The target is small ribosomal subunit protein bS6 from Candidatus Gottesmanbacteria: MRTYELMLIVRPEVSFTEKSAEEMIHTFVGAGEARVTSVTVWGKRPLAYPINKLTEGFYVVATLTSPALRSSDLEARAASDTNIVRFLLTLKA

The starting binder is a 122-residue nanobody: QVQLAESGGGLVQAGGSLRLSCAASGRTFSTGFMGWFRQAPGKERDFVAGIRWSDGKTYYADSVKGRFTITRDNYKNTLYLQMDSLKPEDTAVYYCKGVFHDGPVPFYELVWGQGTLVTVSS

Predicted starting complex, target first:
Amino acid sequence: MRTYELMLIVRPEVSFTEKSAEEMIHTFVGAGEARVTSVTVWGKRPLAYPINKLTEGFYVVATLTSPALRSSDLEARAASDTNIVRFLLTLKA
Amino acid sequence: QVQLAESGGGLVQAGGSLRLSCAASGRTFSTGFMGWFRQAPGKERDFVAGIRWSDGKTYYADSVKGRFTITRDNYKNTLYLQMDSLKPEDTAVYYCKGVFHDGPVPFYELVWGQGTLVTVSS
């Protein structure tokens, strides 16, 4: 089992509670062996650079455990989403 | 920053055809996925068709299967949507969407174009 960190940046007009952020993370990660162990809402924050003319995003950070998970496994989920503007998946030691 | 530019929208009679293009430009990211969405007035933005860039696998919404054909040009990072047998209910703003990543850093950007209007008259 490996530990991953997933950061999602969502359109700033989307508003989340911790519960709805958890639901979004579960939907994005999908069915399978990946398990969400924590979700933290960081809230609205500036982007390091504009994306689609947005200067802010809504940040959600999750910790996941999985036998194997690649950023490319999340591409199909990203393809069908309409709210996420950026994501980053990082393997933790 | 990757930018997407749509073209090819316009007015067409029912039963007619249009071909949409979407060119990706700007900072070079690897392409993971490109696709088309559409938004009719008062409706949510709906998936139309897409291509996974790694293997060229195509995906279609049920409402357009058999009428629309998605294709790509890998060398130009350009996506095409051939729309045949158009119906008034196909009237919408069509948006190109791309899923891009920086090769050595595992982050993804989800980028939308500005949209191109397709109007199908009865």

The site on the target spans a helix (Ser71 to Ser80), the loop after it, a strand (Val85 to Leu88) and a second loop (Tyr49 to Asn52). The nanobody meets it mainly through CDR3, whose backbone pairs with the strand. Numbering runs sequentially along each chain, with no antibody scheme.

All structures and binding effects here are predicted by computation, and none is measured. Each round makes replacements in the baseline, the best nanobody so far.

## Round 1: Positions 108 and 110

What does Y108L+L110F do? The binder's Tyr108 rests against target Ser71, Glu75 and Phe87 and hydrogen-bonds to Glu75, while its Leu110 sits among target Ala78, Ile84, Val85 and Phe87.

The pair is expected to reduce affinity, and no reliable complex emerges. Both original residues also make backbone hydrogen bonds to the target strand, so either replacement could upset that pairing.

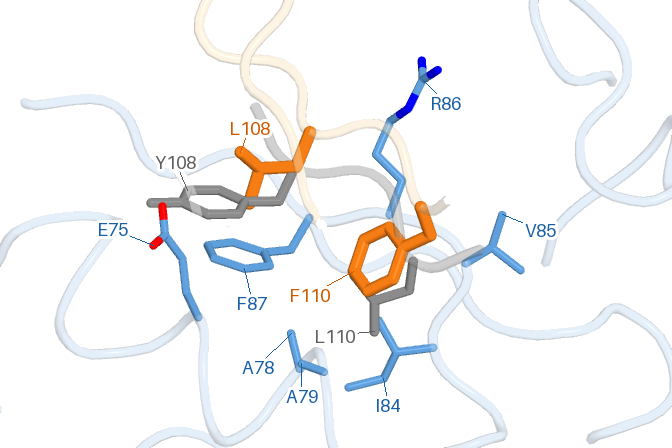
Y108L+L110F near target Glu75, Ala78 and Phe87, with old side chains gray, new ones orange and target residues blue. The close-ups each come from a single predicted structure, whose polar contacts are dashed; only those that persist from model to model count as bonds in the text.

## Round 2: Position 32

Gly32 in CDR1 only grazes target Glu75. What happens with G32T?

It is computed to be favorable and joins the baseline. Thr32 lies against Glu75, probably supplying contact surface that glycine lacks.

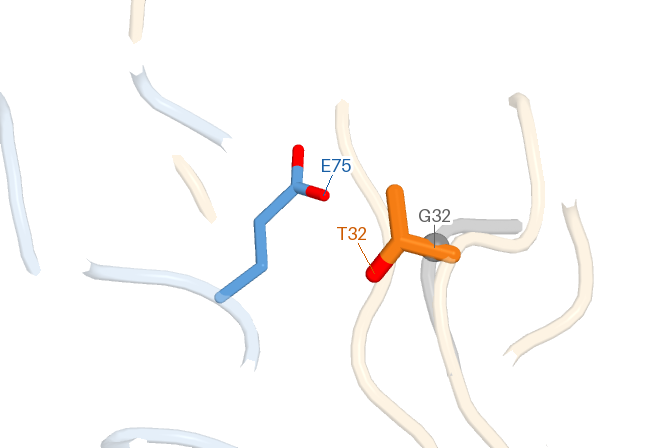
G32T beside target Glu75.

## Round 3: Position 106

Pro106 in CDR3 leans on target Leu88. How does P106G fare?

It is expected to enhance affinity greatly and is kept. Gly106 only brushes target Phe87 and Leu88, so contacts do not explain the gain. Glycine's flexible backbone may let the neighboring residues settle better along the strand.

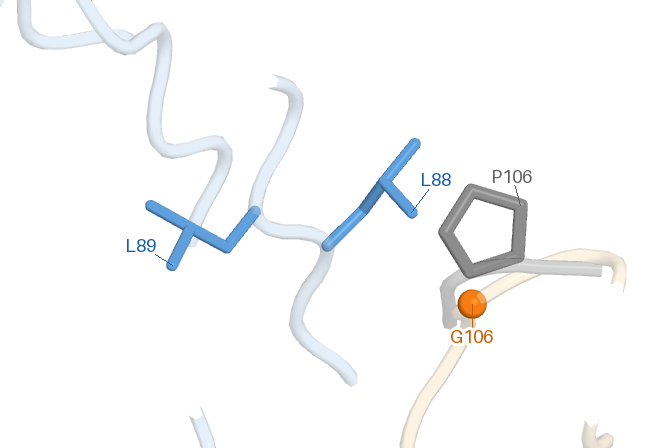
P106G with target Leu88 and Leu89.

## Round 4: Positions 32, 108 and 110

What about T32H+Y108F+L110W? The binder's Thr32 and Tyr108 both contact target Glu75, and its Leu110 occupies the hydrophobic patch between helix and strand.

The combination is computed to be strongly unfavorable, with no trustworthy binding geometry. Tryptophan may be too large for the patch, and phenylalanine lacks tyrosine's hydrogen-bonding hydroxyl, but this round cannot separate the effects.

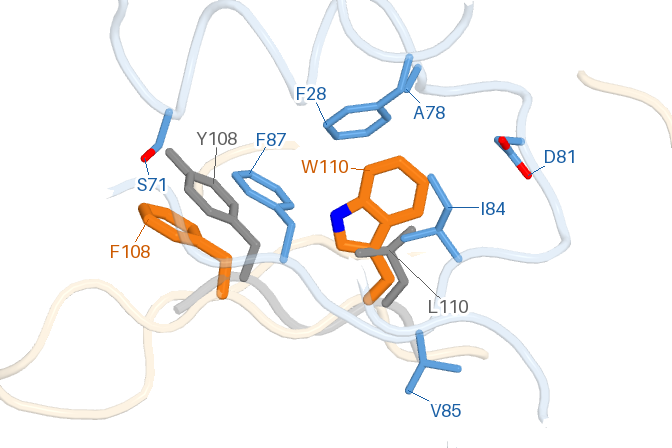
Y108F and L110W with target Ser71, Ala78, Ile84 and Phe87.

## Round 5: Positions 105, 108 and 109

How does V105F+Y108F+E109Q compare? In CDR3, Val105 hardly reaches target Leu88, while Tyr108 and Glu109 hydrogen-bond to target Glu75 and Tyr49, respectively.

This set is expected to reduce affinity sharply. Phe105 stays peripheral, Phe108 loses the Glu75 bond and the Ser71 contact, and Gln109 only skims Tyr49. Losing two side-chain hydrogen bonds is a plausible cause.

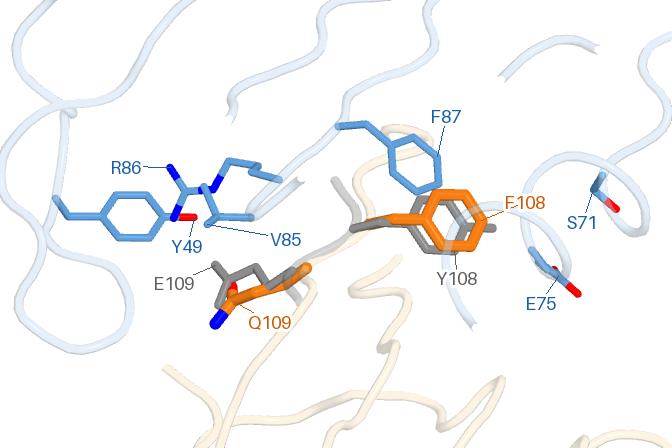
Y108F and E109Q with target Tyr49, Glu75, Arg86 and Phe87.

## Round 6: Glycine at 110

The binder's Leu110 touches target Ala78, Ile84, Val85 and Phe87. What follows when L110G removes its side chain?

The change is computed to be highly unfavorable, and the nanobody cannot be placed with confidence. Glycine presumably leaves the hydrophobic patch uncovered and loosens the backbone that pairs with Val85.

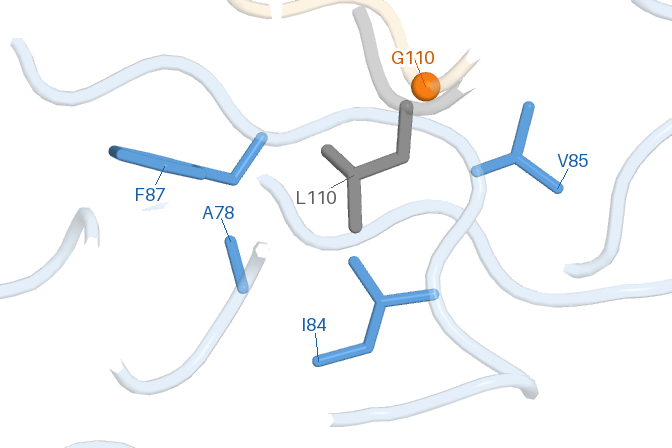
L110G with target Ala78, Ile84, Val85 and Phe87.

## Round 7: Phenylalanine at 110

And if L110F puts an aromatic ring on the same patch that leucine covers?

This too is expected to reduce affinity greatly, again without a dependable complex. Hydrophobicity alone seems insufficient, as a broad, rigid ring probably cannot fit where branched leucine does.

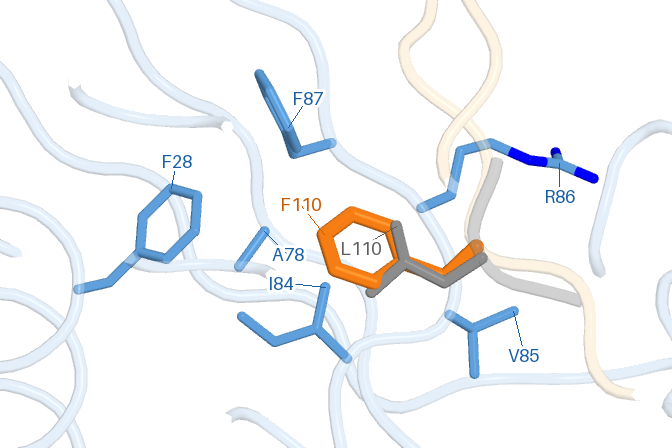
L110F with target Phe28, Ala78, Ile84 and Phe87.

## Round 8: Positions 32, 99 and 108

What comes of T32Y+V99I+Y108F? All three binder positions face the target helix, with Thr32 and Tyr108 on Glu75 and Val99 on Ala78.

The result is computed to be strongly unfavorable. Ile99 reaches target Ala78 and Ala79, and the binder's Arg52 now meets Glu75. However, Tyr32 makes only glancing contact and Phe108 lets go of Glu75, so a poorer hold on that glutamate may outweigh the additions.

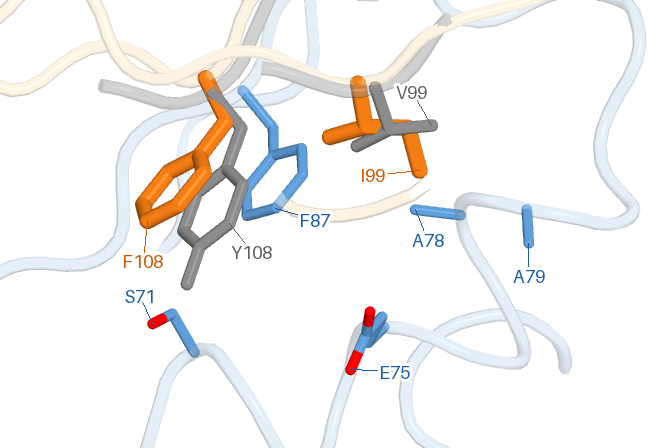
V99I and Y108F with target Ser71, Glu75, Ala78, Ala79 and Phe87.

## Round 9: Positions 55 and 110

Asp55 in CDR2 has no lasting target contact, while the binder's Leu110 covers the hydrophobic patch. Where does D55S+L110T land?

Predicted affinity is about the same, and the baseline stands. Ser55 remains unengaged. Thr110 covers less of the patch, but keeps the backbone pairing with target Val85 and hydrogen-bonds to the backbone of target Ile84. That bond may offset the loss, along with gains elsewhere such as a salt bridge from binder Arg52 to target Glu75.

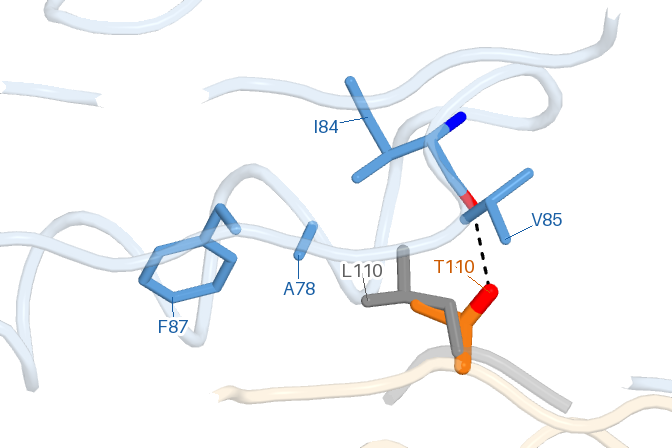
L110T with target Ala78, Ile84, Val85 and Phe87.

## Round 10: Phenylalanine at 108

What does Y108F do alone? It removes just the hydroxyl from the binder's Tyr108, which hydrogen-bonds to target Glu75.

A large reduction in affinity is expected. Phe108 still contacts target Ser71, Glu75 and Phe87 and keeps its backbone pairing, which points to the missing hydrogen bond as the cause. The same loss probably contributes in rounds 4, 5 and 8.

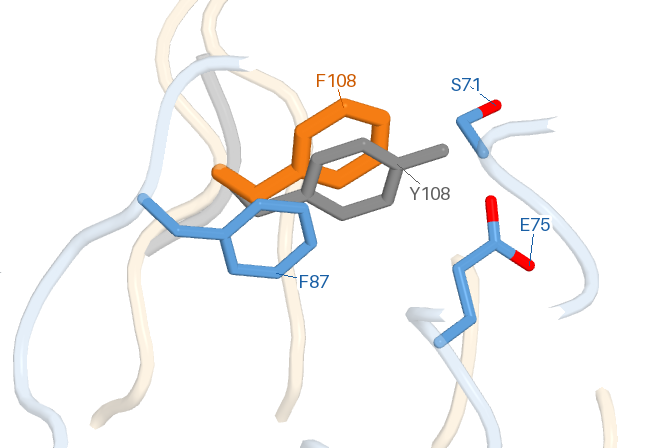
Y108F with target Ser71, Glu75 and Phe87.

## Round 11: Positions 105 and 111

The binder's Val105 and Val111 lightly brush target Leu88 and Asn52, respectively. What is the effect of V105T+V111L?

The pair is computed to be favorable, and both carry forward. Thr105 stays at the margin, while Leu111 settles against target Ile51. That hydrophobic contact is a likely contributor, though neither replacement is tested alone.

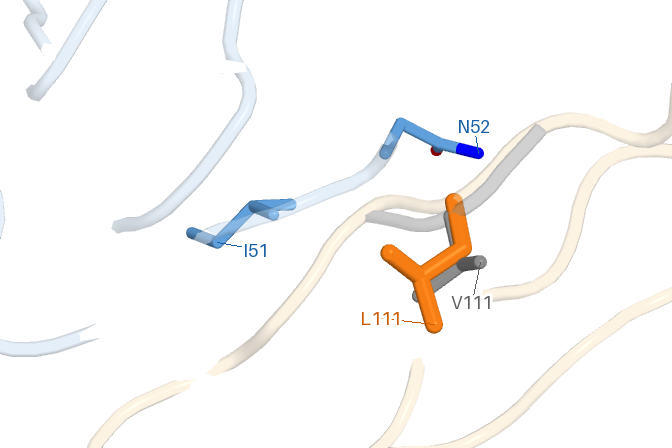
V111L with target Ile51 and Asn52.

## Round 12: Positions 107, 110 and 111

How does F107M+L110Q+L111H turn out? In CDR3, Phe107 contacts target Met7, Arg86 and Leu88, Leu110 fills the hydrophobic patch, and Leu111 meets target Ile51.

Together they are expected to reduce affinity. Met107 and His111 keep the same partners. Gln110 hydrogen-bonds to target Asp81 and the Ile84 backbone but covers only Ala78 of the patch, so its bonds may not repay the lost nonpolar contact.

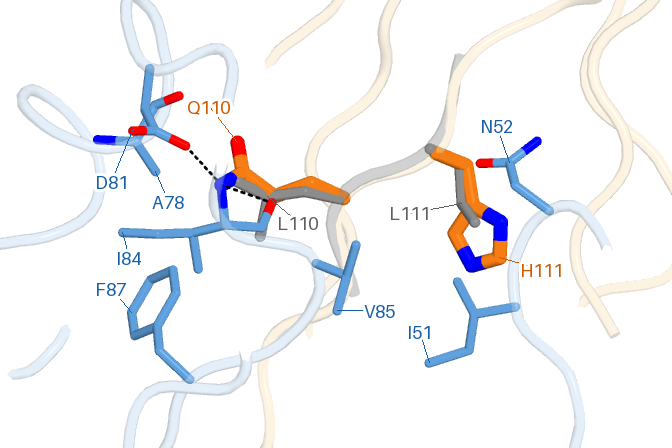
L110Q and L111H with target Ile51, Ala78, Asp81 and Ile84.

## Round 13: Positions 99, 107 and 109

What happens with V99Y+F107V+E109M? The binder's Val99 touches target Ala78, its Phe107 lies over the strand, and its Glu109 bonds to target Tyr49 and forms a salt bridge with target Arg86.

This trio is computed to be very unfavorable and yields no convincing complex. Methionine cannot replace glutamate's polar interactions, and tyrosine may crowd the helix, though both explanations are tentative.

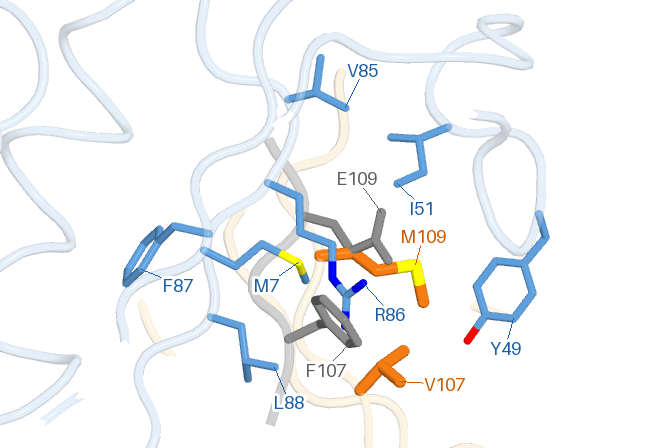
F107V and E109M with target Met7, Tyr49, Arg86 and Leu88.

## Round 14: Positions 33, 107 and 111

What about F33W+F107I+L111Y? Phe33 in CDR1 touches only target Ala79. In CDR3, Phe107 meets target Met7, Arg86 and Leu88, and Leu111 meets target Ile51.

The set is expected to enhance affinity and becomes the baseline. Trp33 spreads across target Glu75, Ala76 and Ala79, and binder Val99 also reaches Ala79. Ile107 gives up Met7, while Tyr111 retains Ile51. Broader coverage of the helix may explain the gain, but the credit belongs to the set.

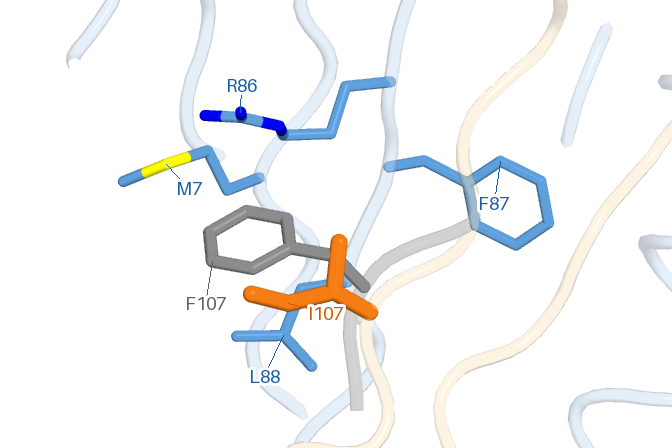
F107I with target Met7, Arg86, Phe87 and Leu88.

## Round 15: Positions 105 and 108

The binder's Thr105 scarcely meets target Leu88, while its Tyr108 spans target Ser71, Glu75 and Phe87. How does T105V+Y108S fare?

It is computed to be strongly unfavorable. Val105 remains marginal. Ser108 still hydrogen-bonds to Glu75, now joined by binder Thr32 and His101, but it loses Ser71, and binder Val99 shifts off target Ala78. A hydroxyl apparently needs tyrosine's ring and reach to serve well here.

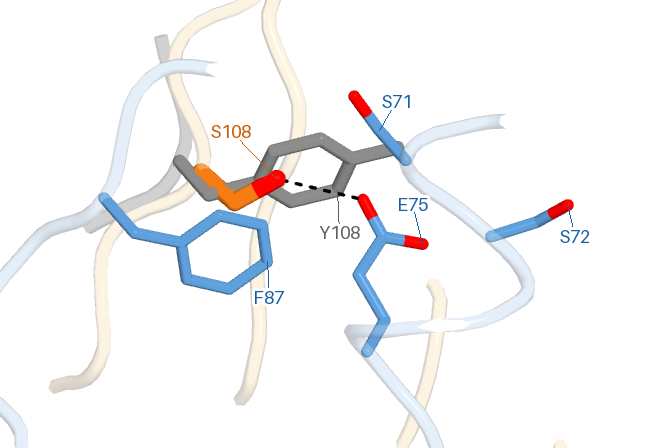
Y108S with target Ser71, Ser72, Glu75 and Phe87.

## Round 16: Positions 102, 107 and 109

What does D102N+I107F+E109D change? In CDR3, Asp102 has no stable partner, Ile107 lies on target Arg86 and Leu88, and Glu109 bonds to target Tyr49 and Arg86.

The set is computed to be roughly neutral and is not kept. Asn102 hydrogen-bonds to Tyr49, and Phe107 adds target Met7, Ala48 and Tyr49, yet these contacts bring no net gain. Asp109 preserves both polar interactions, suggesting that a shorter acid can serve.

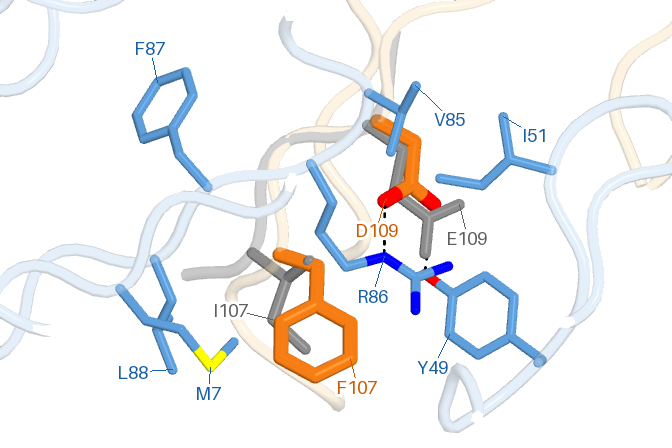
I107F and E109D with target Met7, Tyr49, Arg86 and Leu88.

## Round 17: Position 33

The binder's Trp33 covers target Glu75, Ala76 and Ala79. What if W33R puts a positive charge there?

Affinity is expected to stay about level, so tryptophan remains. Arg33 touches the same three residues, which hints that reach along the helix matters more than aromatic character.

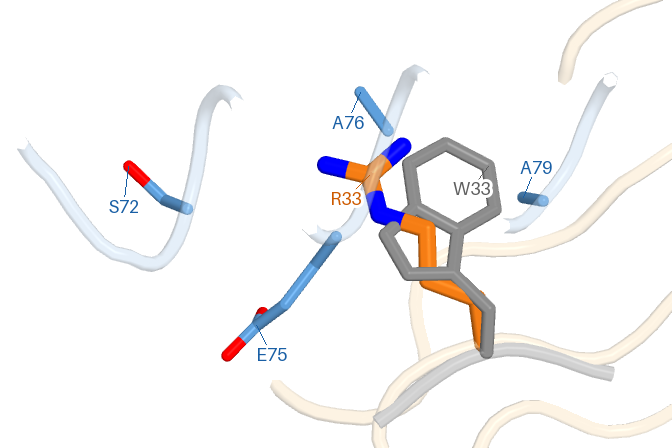
W33R with target Ser72, Glu75, Ala76 and Ala79.

## Round 18: Position 108 revisited

The binder's Tyr108 still bonds to target Glu75, which its Trp33 now also touches. How does Y108F behave in this setting?

It is again computed to be unfavorable, though less severely than in round 10. The ring keeps its contacts, so the lost hydrogen bond remains the likely cost.

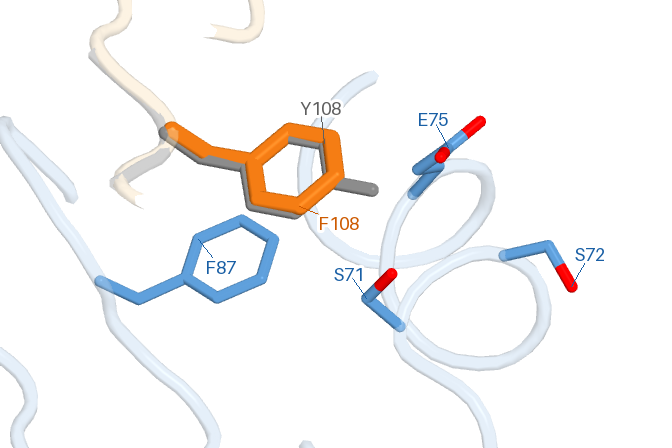
Y108F with target Ser71, Ser72, Glu75 and Phe87.

## Round 19: Position 106 revisited

The binder's Gly106 makes faint contact with target Phe87 and Leu88. What does G106I bring?

It is expected to reduce affinity greatly, even though Ile106 gains contact with target Leu89. Isoleucine and proline both restrict the backbone more than glycine does, so this position probably needs freedom to bend.

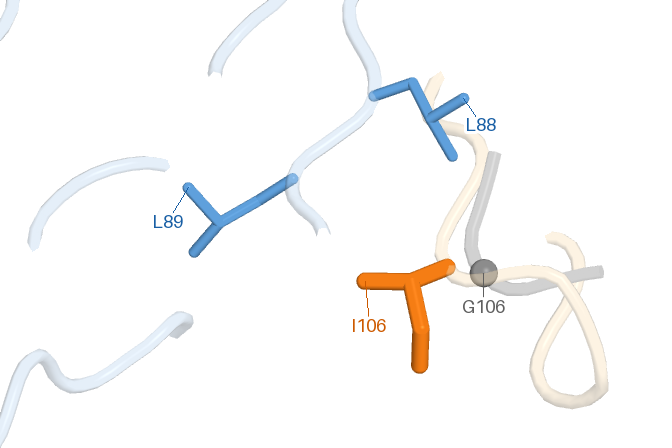
G106I with target Leu88 and Leu89.

## The resulting design

The best design is the baseline from round 14, which carries G32T+F33W+V105T+P106G+F107I+V111Y. These replacements together are expected to enhance affinity greatly over the start, and the interface is predicted with confidence.

Its sequence is: QVQLAESGGGLVQAGGSLRLSCAASGRTFSTTWMGWFRQAPGKERDFVAGIRWSDGKTYYADSVKGRFTITRDNYKNTLYLQMDSLKPEDTAVYYCKGVFHDGPTGIYELYWGQGTLVTVSS

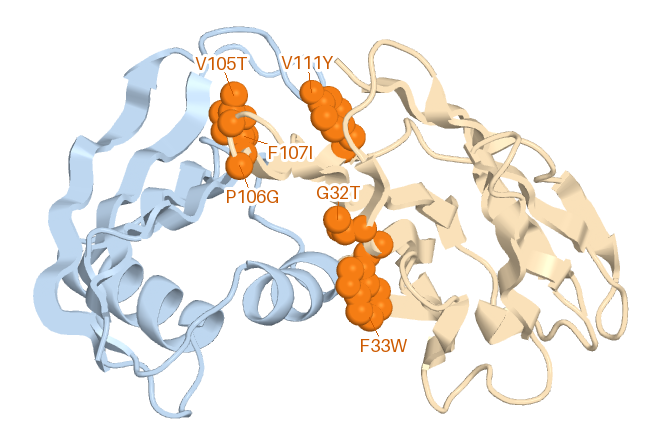
The final complex, with the target pale blue, the binder pale orange and side chains that differ from the start as orange spheres.

## What this target wants

The predictions favor a CDR3 that pairs with the target strand through binder positions 108 and 110. At 108 they favor tyrosine, with its ring against helix and strand and its hydroxyl on target Glu75. At 110 leucine suits the hydrophobic patch, and threonine is tolerated in one combination. Between them, an acid at 109 engages target Tyr49 and Arg86.

Around this core, the favored binder has glycine at 106, threonine at 32, a long or broad side chain at 33, and hydrophobic surface at 107 and 111 for target Leu88 and Ile51. Its Lys97 bonds to the target backbone at the helix end, and framework Phe37 and Trp112 rest on target Thr82, though none of these three is varied.

The predictions argue against aromatic rings or glycine at binder position 110, stripping the hydroxyl or ring from Tyr108, and stiffening position 106. Uncharged replacements at 109 appear only in unfavorable combinations, so keeping the acid is the safer choice.